The starting design was an 87-residue minibinder against a ferritin-like domain-containing protein from Rubellimicrobium.

Target sequence: MKTLQDAFEHGLKDIYYAENALLKAMPQMAQKAESQELRAAIEQHQQETQQQVQMLEQVFRQMGKEAKGERCDGVEGLIAENQKVMSEAQAPALDAVILAGAQANEHYEITRYGTLIAWAKELGMQEAEQTLTQILQQEKQTDEKLTRIAESMVNQRAQSAA

Starting binder: SSSAAAQQRAIARRFGRGSIAFALFTQFAIIANALMASGPDMTEADYRLVRSLYERQVERFRDDPEIRRAYDELRAEFDRSWRERQQ

Modelled complex:
Amino acid sequence: MKTLQDAFEHGLKDIYYAENALLKAMPQMAQKAESQELRAAIEQHQQETQQQVQMLEQVFRQMGKEAKGERCDGVEGLIAENQKVMSEAQAPALDAVILAGAQANEHYEITRYGTLIAWAKELGMQEAEQTLTQILQQEKQTDEKLTRIAESMVNQRAQSAA
Amino acid sequence: SSSAAAQQRAIARRFGRGSIAFALFTQFAIIANALMASGPDMTEADYRLVRSLYERQVERFRDDPEIRRAYDELRAEFDRSWRERQQ
Repeated sequence: MKTLQDAFEHGLKDIYYAENALLKAMPQMAQKAESQELRAAIEQHQQETQQQVQMLEQVFRQMGKEAKGERCDGVEGLIAENQKVMSEAQAPALDAVILAGAQANEHYEITRYGTLIAWAKELGMQEAEQTLTQILQQEKQTDEKLTRIAESMVNQRAQSAA
Repeated sequence: SSSAAAQQRAIARRFGRGSIAFALFTQFAIIANALMASGPDMTEADYRLVRSLYERQVERFRDDPEIRRAYDELRAEFDRSWRERQQ
């Protein structure tokens, strides 16, 4: 039986694991991207994700806990599926596949951070709440950027057909 | 597509937006929609990619008819788009 504090700590370990796993997957995604705009977006987010790992480590320190992840088979499954789809795709579909994987990751993270923020607020953990909110805003900005790239790809293909 | 959005909402209501089920369907929806939007440029390789992904996900979720229906509906929409482009 777990308290809200236990759930928050478990959720932190899960997202810390997830961020590190996703960070390791990003170089291949960037390398395979053919669109320079998509590649630049992934590379920028890779740098942001490294900062987010450090920010999570600050949250662990604020709790007096060692920053440590717990393996999440679900996130591993998402990463493995994206890698398999990328290995099956060829241009011009490859960029769509890479973008889809990146956006799926962002949607997963946005929801997980939203839950953690709500729990931090309920627990009265003001510094953790603020730190996690900053991370959430970066994830939302990345999702918005990826959406704009997706729309640009669709519009460019439609206009080229003329 | 409106079908993909409706199915994403259904999965989110049942499993939560933070679930792997939602993330995997979101990936499928984005790929399928992008390829359908490519118009006459959609290739047979694109079709096979979507079918391969569909088959893996319905196998993964074979015990959940709601998730299966979501994949089936979007796949049917994609198949119609593919058939129309062959003409």

The binder sat with its second and third helices against a largely helical surface. Helix 2 laid mostly hydrophobic side chains over the target's Gly74, Leu78, Val97, Ala100 and Tyr108, while helix 3 faced the target's acidic Glu81 and Glu88. All structures and changes in binding described here were computed, and none was measured in a laboratory. Each mutant was made from the best design so far, the incumbent, and compared with it.

## Positions 20 and 35

The first mutant had asparagine in place of Ile20, which lay against the target's Gly74 and Tyr108, and phenylalanine in place of Leu35, which touched its Ala93. Carrying both, the binder was predicted to attach far less firmly. No reliable pose emerged. A lost hydrophobic contact or crowding by the ring could have been responsible.

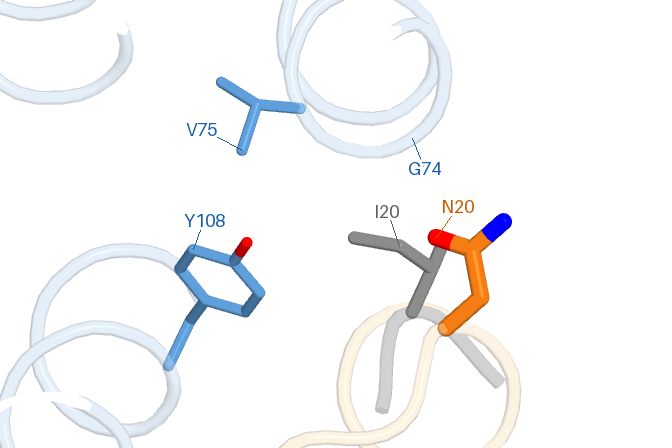
Asparagine in place of Ile20, overlaid on the earlier pose near target Gly74, Val75 and Tyr108, with the old side chain gray, the new one orange and target residues blue. In every panel, a dashed line is a polar contact in that particular model; the text follows the consensus of the predictions, so the two can differ.

## Position 24

Asparagine was put in place of Leu24, a helix 2 residue resting on the target's Leu78 and Glu81. The modelled interaction was far stronger, and this mutant became the incumbent. Asn24 only grazed Leu78, while the binder's Leu49 and Leu53 gained contact with target Val85, although hydrogen bonds to target Glu81 and Asn82 were lost. Removing a hydrophobic group from beside a carboxylate may have let the helices settle better.

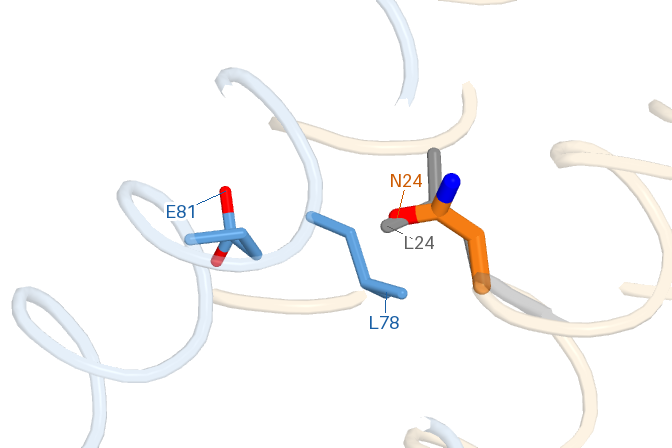
Asparagine in place of Leu24, beside target Leu78 and Glu81.

## Positions 40 and 60

Lysine went in place of Pro40, a loop residue touching target Ala161, and glutamine in place of Arg60, which now lay against target Gly77. Predicted binding went down sharply. Lys40 scarcely reached Ala161, and Gln60 found no lasting partner. A looser loop or the loss of a long cation near the acidic patch was a plausible cause.

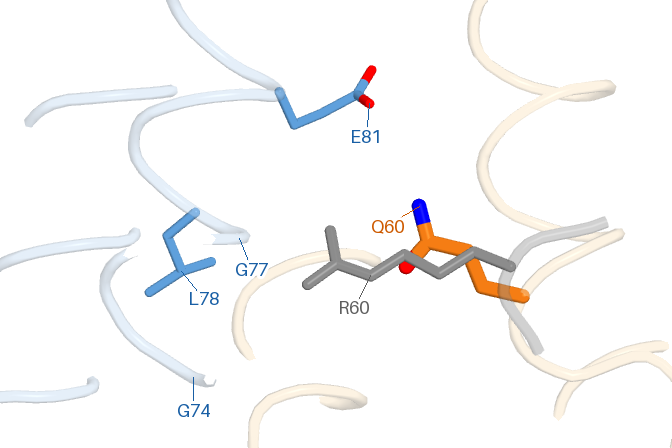
Glutamine in place of Arg60, near target Gly74, Gly77, Leu78 and Glu81.

## Positions 46 and 53

Helix 3 was changed by lysine in place of Asp46, which brushed target Ala93, and alanine in place of Leu53, which covered target Glu81 and Val85. What followed was a severe impairment of computed binding. The binder could not be placed with confidence. Alanine may have left a hollow, though the charge reversal could also have mattered.

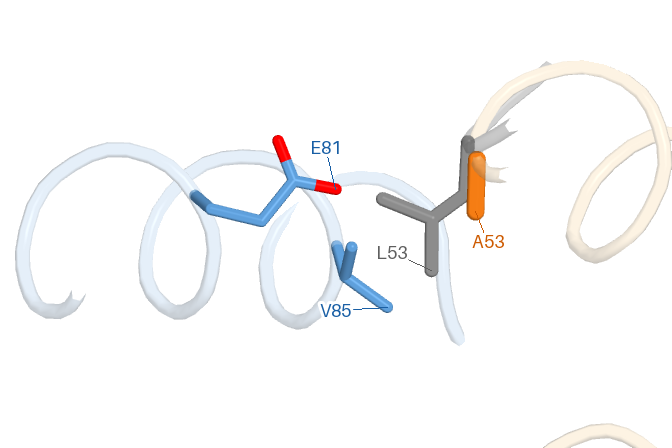
Alanine in place of Leu53, beside target Glu81 and Val85.

## Position 27

Isoleucine was put in place of Gln27, which reached from helix 2 to the target's Asn82 and Ala100. With this mutation the binder was expected to hold far less firmly, and its position became uncertain. Isoleucine branches next to the backbone, where its bulk may have fitted poorly between the helices.

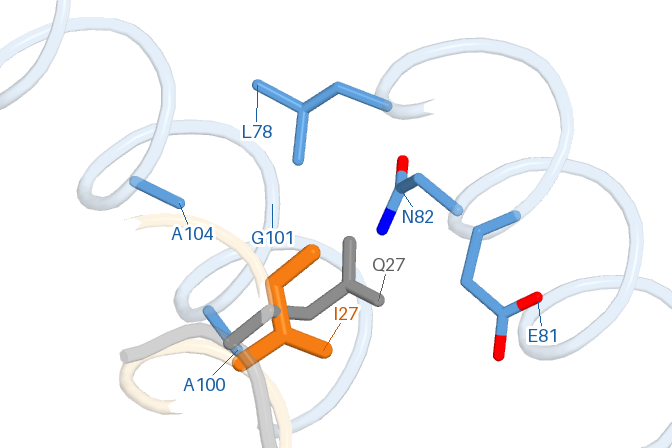
Isoleucine in place of Gln27, among target Leu78, Glu81, Asn82 and Ala100.

## Positions 27 and 30

Leucine went in place of both Gln27, which touched target Asn82 and Ala100, and Ile30, which touched target Ala100 and Gln103. The predicted interaction was stronger than the incumbent's, and both mutations were kept. Leu27 met Glu81 and Ala100, Leu30 retained the old partners, and the binder's Arg60 gained a hydrogen bond to the backbone of target Gly74. Nonpolar side chains that favor a helix probably suited this stretch, but neither mutation could be credited alone.

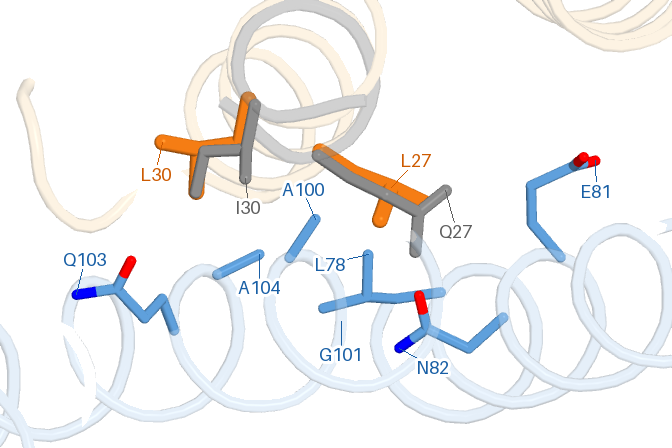
Leucines in place of Gln27 and Ile30, facing target Glu81, Asn82, Ala100 and Gln103.

## Positions 26 and 27

This mutant had arginine in place of Thr26, which lay on target Ala104 and His107, and methionine in place of Leu27, which lay on target Glu81 and Ala100. Modelled binding fell steeply. Arg26 hydrogen-bonded to His107 but left Ala104, and Met27 spread across target Leu78, Glu81, Asn82, Gly101 and Ala104. These broader contacts did not explain the decline, although arginine may have been too large for its site.

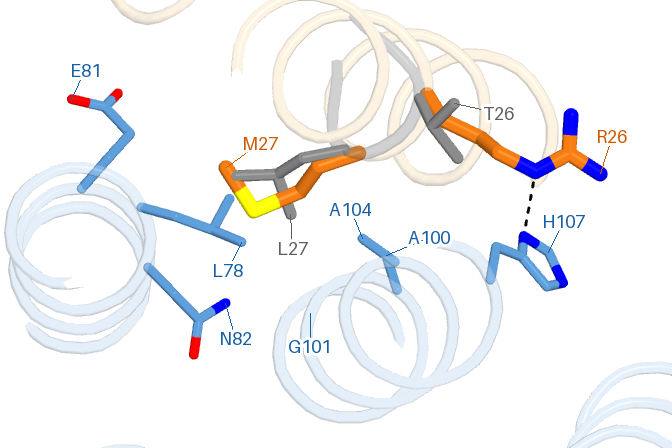
Arginine in place of Thr26 and methionine in place of Leu27, near target Glu81, Asn82, Ala104 and His107.

## Positions 17 and 19

The loop before helix 2 received isoleucine in place of Arg17, which leaned on target Thr111, and glutamate in place of Ser19, which skimmed target Tyr108. The result was a large predicted impairment, with no dependable pose. Both mutations made the loop more negative, which may have been unfavorable against an acidic target.

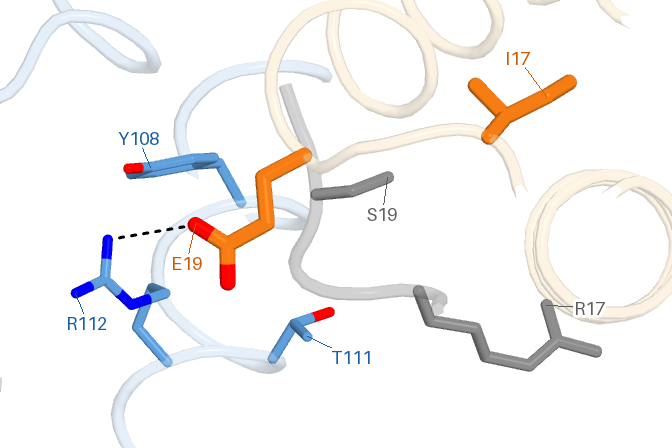
Isoleucine in place of Arg17 and glutamate in place of Ser19, near target Tyr108, Thr111 and Arg112.

## Positions 49 and 56

Histidine went in place of Leu49, which contacted target Val85, Glu88 and Ala89, and lysine in place of Arg56, which formed salt bridges with target Glu81 and Glu88. So altered, the binder was predicted to attach far more loosely, and no clear arrangement was found. Histidine may have been too polar for its site, or lysine less able than arginine to span the carboxylates.

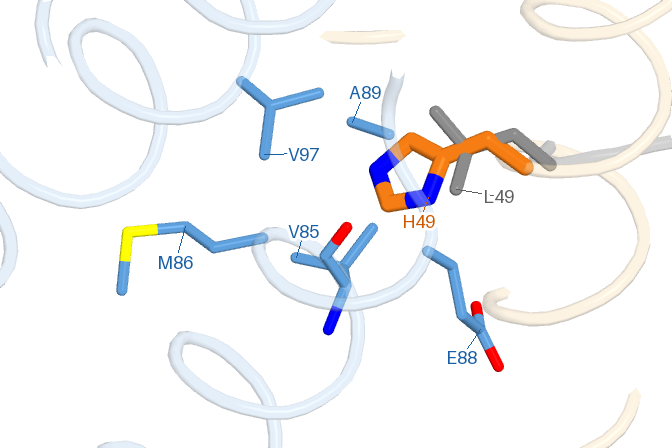
Histidine in place of Leu49, overlaid on the earlier pose near target Val85, Glu88 and Ala89.

## Positions 27 and 53

Methionine in place of Leu27, which touched target Glu81 and Ala100, was paired with isoleucine in place of Leu53, which also touched Glu81. The computed interaction was stronger, and this mutant became the incumbent. Met27 added target Asn82 and Gly101 to leucine's partners, Ile53 moved onto target Val85, and the binder's Gln57 regained its hydrogen bond to Glu81. Flexible methionine may have filled the space between the target's helices better, though its share was not isolated. Its presence here cast suspicion on Arg26 in the earlier pairing.

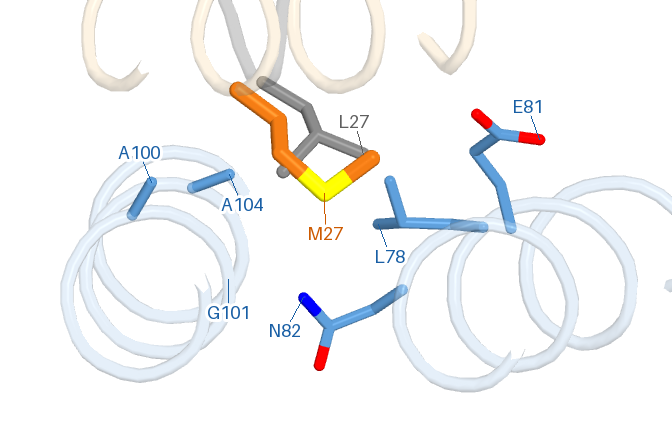
Methionine in place of Leu27, among target Glu81, Asn82, Ala100 and Gly101.

## Positions 18 and 31

Lysine was put in place of Gly18, a loop residue in faint contact with target Tyr108, Thr111 and Arg112, and leucine in place of Ile31, which sat on target Val97 and Ala100. Predicted binding dropped greatly, leaving no trustworthy pose. The loop may have needed glycine's flexibility, or leucine's shape may have matched the patch poorly.

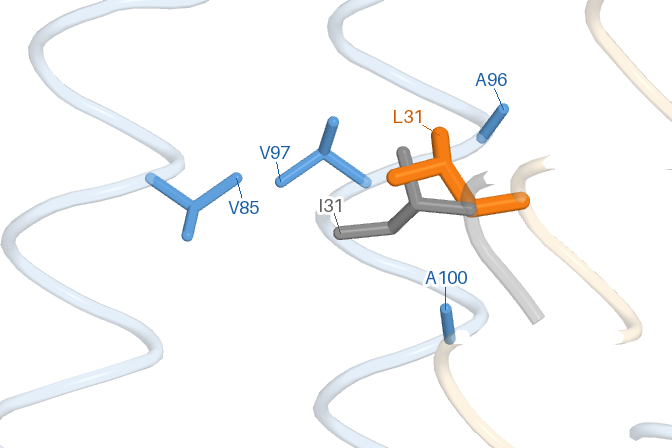
Leucine in place of Ile31, near target Val85, Ala96, Val97 and Ala100.

## Positions 20 and 31

Helix 2 was changed by arginine in place of Ile20, which covered target Gly74, Val75 and Tyr108, and tyrosine in place of Ile31, which covered target Val97 and Ala100. A large loss of modelled binding followed. Arg20 kept only a glancing contact with Gly74. Tyr31 hydrogen-bonded to target Asn82, while the binder's Met27 lost both Asn82 and Ala100. The vacated hydrophobic patch and the displaced methionine may each have contributed.

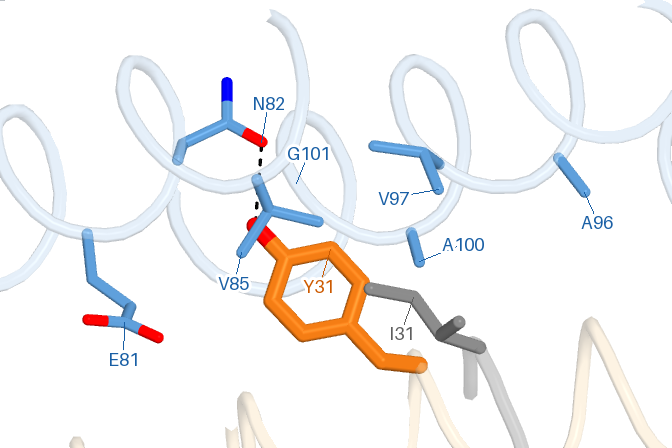
Tyrosine in place of Ile31, among target Asn82, Val85, Val97 and Ala100.

## Positions 20 and 24

Valine went in place of Ile20, on target Gly74, Val75 and Tyr108, and arginine in place of Asn24, which hardly reached target Leu78 and Glu81. Carrying these, the binder was predicted to attach about as firmly, and the incumbent stayed. Val20 gave up Tyr108, while Arg24 lay along Leu78 and hydrogen-bonded to the backbone of target Gly77. Either both mutations were tolerated or their effects cancelled.

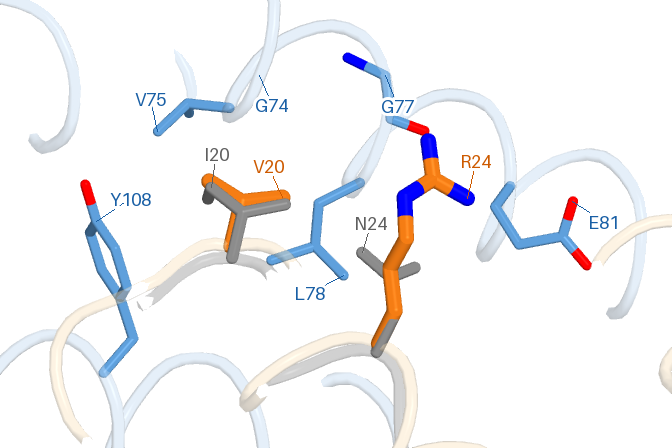
Valine in place of Ile20 and arginine in place of Asn24, near target Gly74, Val75, Gly77 and Leu78.

## Positions 38 and 53

This mutant had aspartate in place of Ser38, which lightly touched target Arg157, and leucine back in place of Ile53, which rested on target Val85. Its computed interaction roughly matched the incumbent's, and it was not carried forward. Asp38 formed a salt bridge with Arg157, and Leu53 touched target Glu81 as well as Val85. The loss of hydrogen bonds from the binder's Ser52 and Gln57 may have offset these gains.

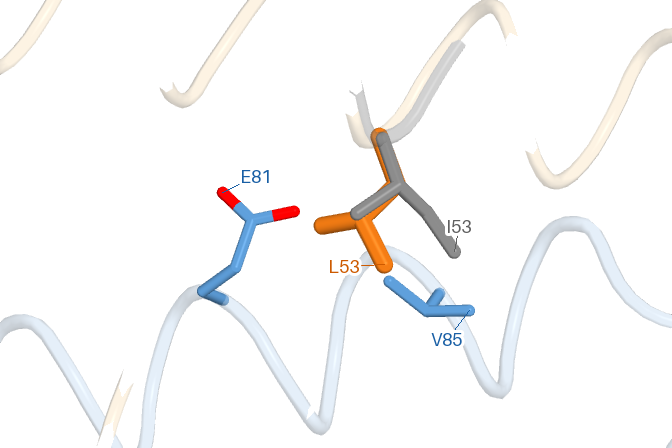
Leucine in place of Ile53, beside target Glu81 and Val85.

## Position 49

Phenylalanine was put in place of Leu49, the helix 3 residue against target Val85, Glu88 and Ala89. Predicted binding went far down. The ring kept those partners and reached target Ala93 and Val97, but the binder's Ser52 lost its hydrogen bond to Glu88, and its Arg60 left target Gly77. The extra bulk probably shifted helix 3 from its seat.

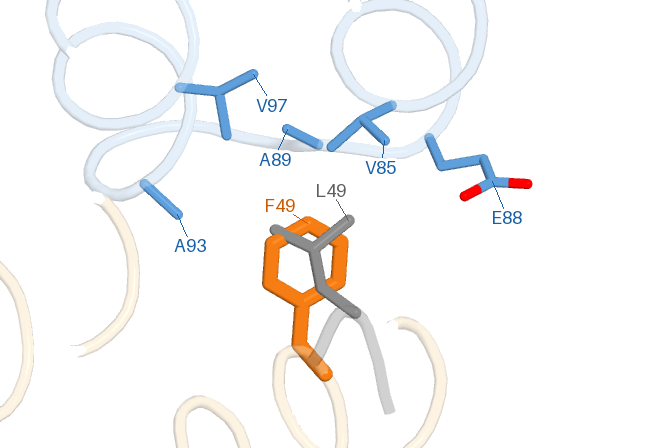
Phenylalanine in place of Leu49, among target Val85, Glu88, Ala89, Ala93 and Val97.

## Positions 57 and 60

Helix 3 received glutamate in place of Gln57, which hydrogen-bonded to target Glu81, and asparagine in place of Arg60, which touched target Gly77. The consequence was a severe predicted impairment. Glu57 brought a negative charge close to Glu81, and Asn60 made no stable contact. Repulsion, compounded by the removal of a nearby cation, was the likely reason.

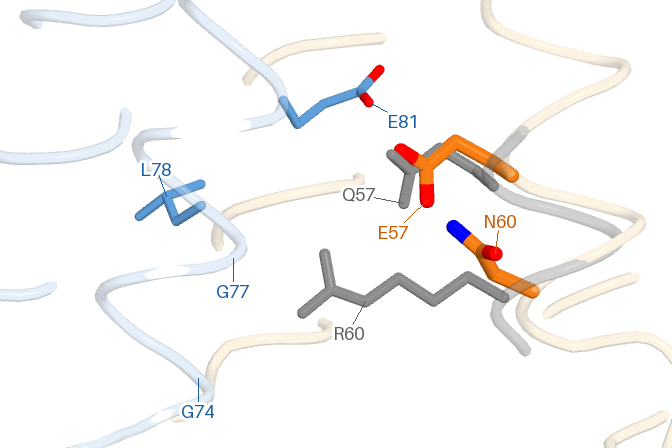
Glutamate in place of Gln57 and asparagine in place of Arg60, near target Gly77 and Glu81.

## Position 20

Leucine went in place of Ile20, which spanned target Gly74, Val75 and Tyr108. Carrying this isomer, the binder was expected to attach less firmly. Leu20 retained only Gly74, and the binder's Ala23 also lost Tyr108. Since valine had kept Val75, branching next to the backbone appeared to suit this patch.

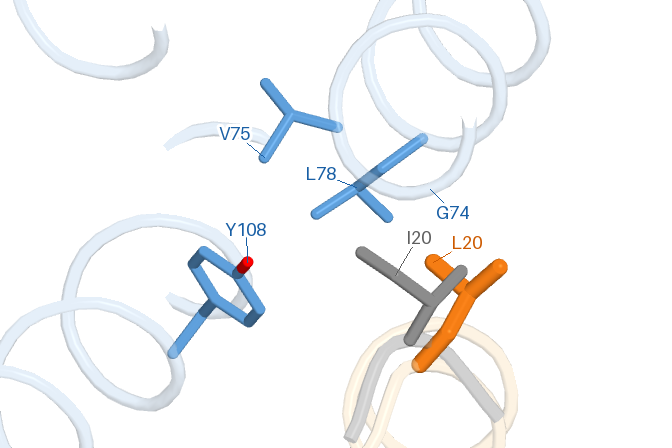
Leucine in place of Ile20, near target Gly74, Val75, Leu78 and Tyr108.

## Positions 18 and 30

Tyrosine was put in place of Gly18, which grazed target Tyr108, Thr111 and Arg112, and methionine in place of Leu30, which sat on target Ala100. The modelled interaction was far weaker than the incumbent's. Tyr18 found no steady partner, whereas Met30 added target Leu99 and Gln103. The contacts gave no clear explanation, but both mutants lacking Gly18 fared badly, suggesting that the loop depended on it.

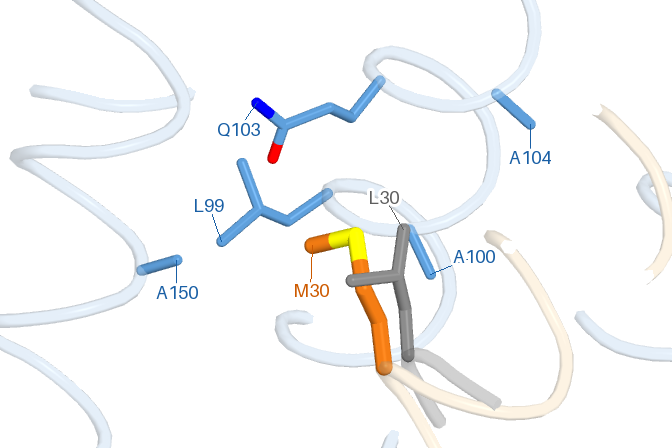
Methionine in place of Leu30, near target Leu99, Ala100 and Gln103.

## What the target favored

The best design was the incumbent with asparagine in place of Leu24, methionine in place of Gln27, leucine in place of Ile30 and isoleucine in place of Leu53. Its interface was modelled with confidence, and its predicted binding was far better than that of the start.

Final binder: SSSAAAQQRAIARRFGRGSIAFANFTMFALIANALMASGPDMTEADYRLVRSIYERQVERFRDDPEIRRAYDELRAEFDRSWRERQQ

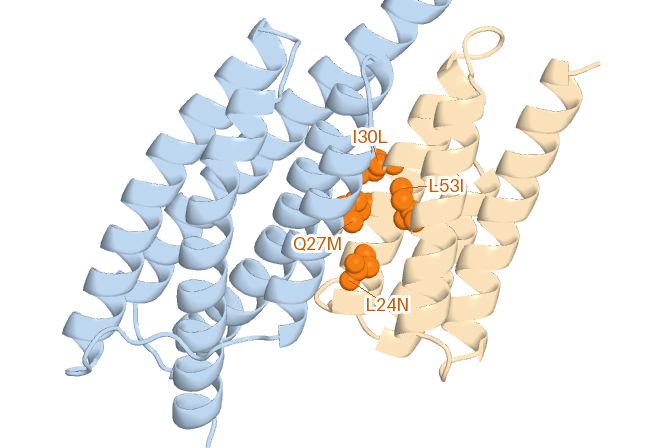
The whole final complex, with the target pale blue, the binder pale orange and the side chains that differ from the start as orange spheres.

On the binder's helix 2, the predictions favored a hydrophobic ridge of particular shape: branched Ile20 on target Gly74, Val75 and Tyr108, methionine or leucine at position 27 between target Glu81 and Ala100, and Leu30 and Ile31 around Ala100. Position 24, near the target's Glu81, did better with a polar side chain, and asparagine there gave the only large predicted gain in a single step.

On helix 3, they favored aliphatic residues of moderate size over target Val85, with leucine at position 49 and isoleucine or leucine at 53. Around these, the binder's Ser52, Arg56 and Gln57 answered the target's Glu81 and Glu88 with hydrogen bonds and positive charge, with Arg60 close by.

Single mutations argued against leucine at binder position 20, isoleucine at 27 and phenylalanine at 49. Paired mutations warned, less certainly, against polar residues at 20, arginine at 26, alanine at 53, an acid at 57, and replacing Gly18, Ile31 or Arg60. Added contacts often accompanied weaker predicted binding, so the predictions favored side chains that fitted their own patch without unsettling their neighbors.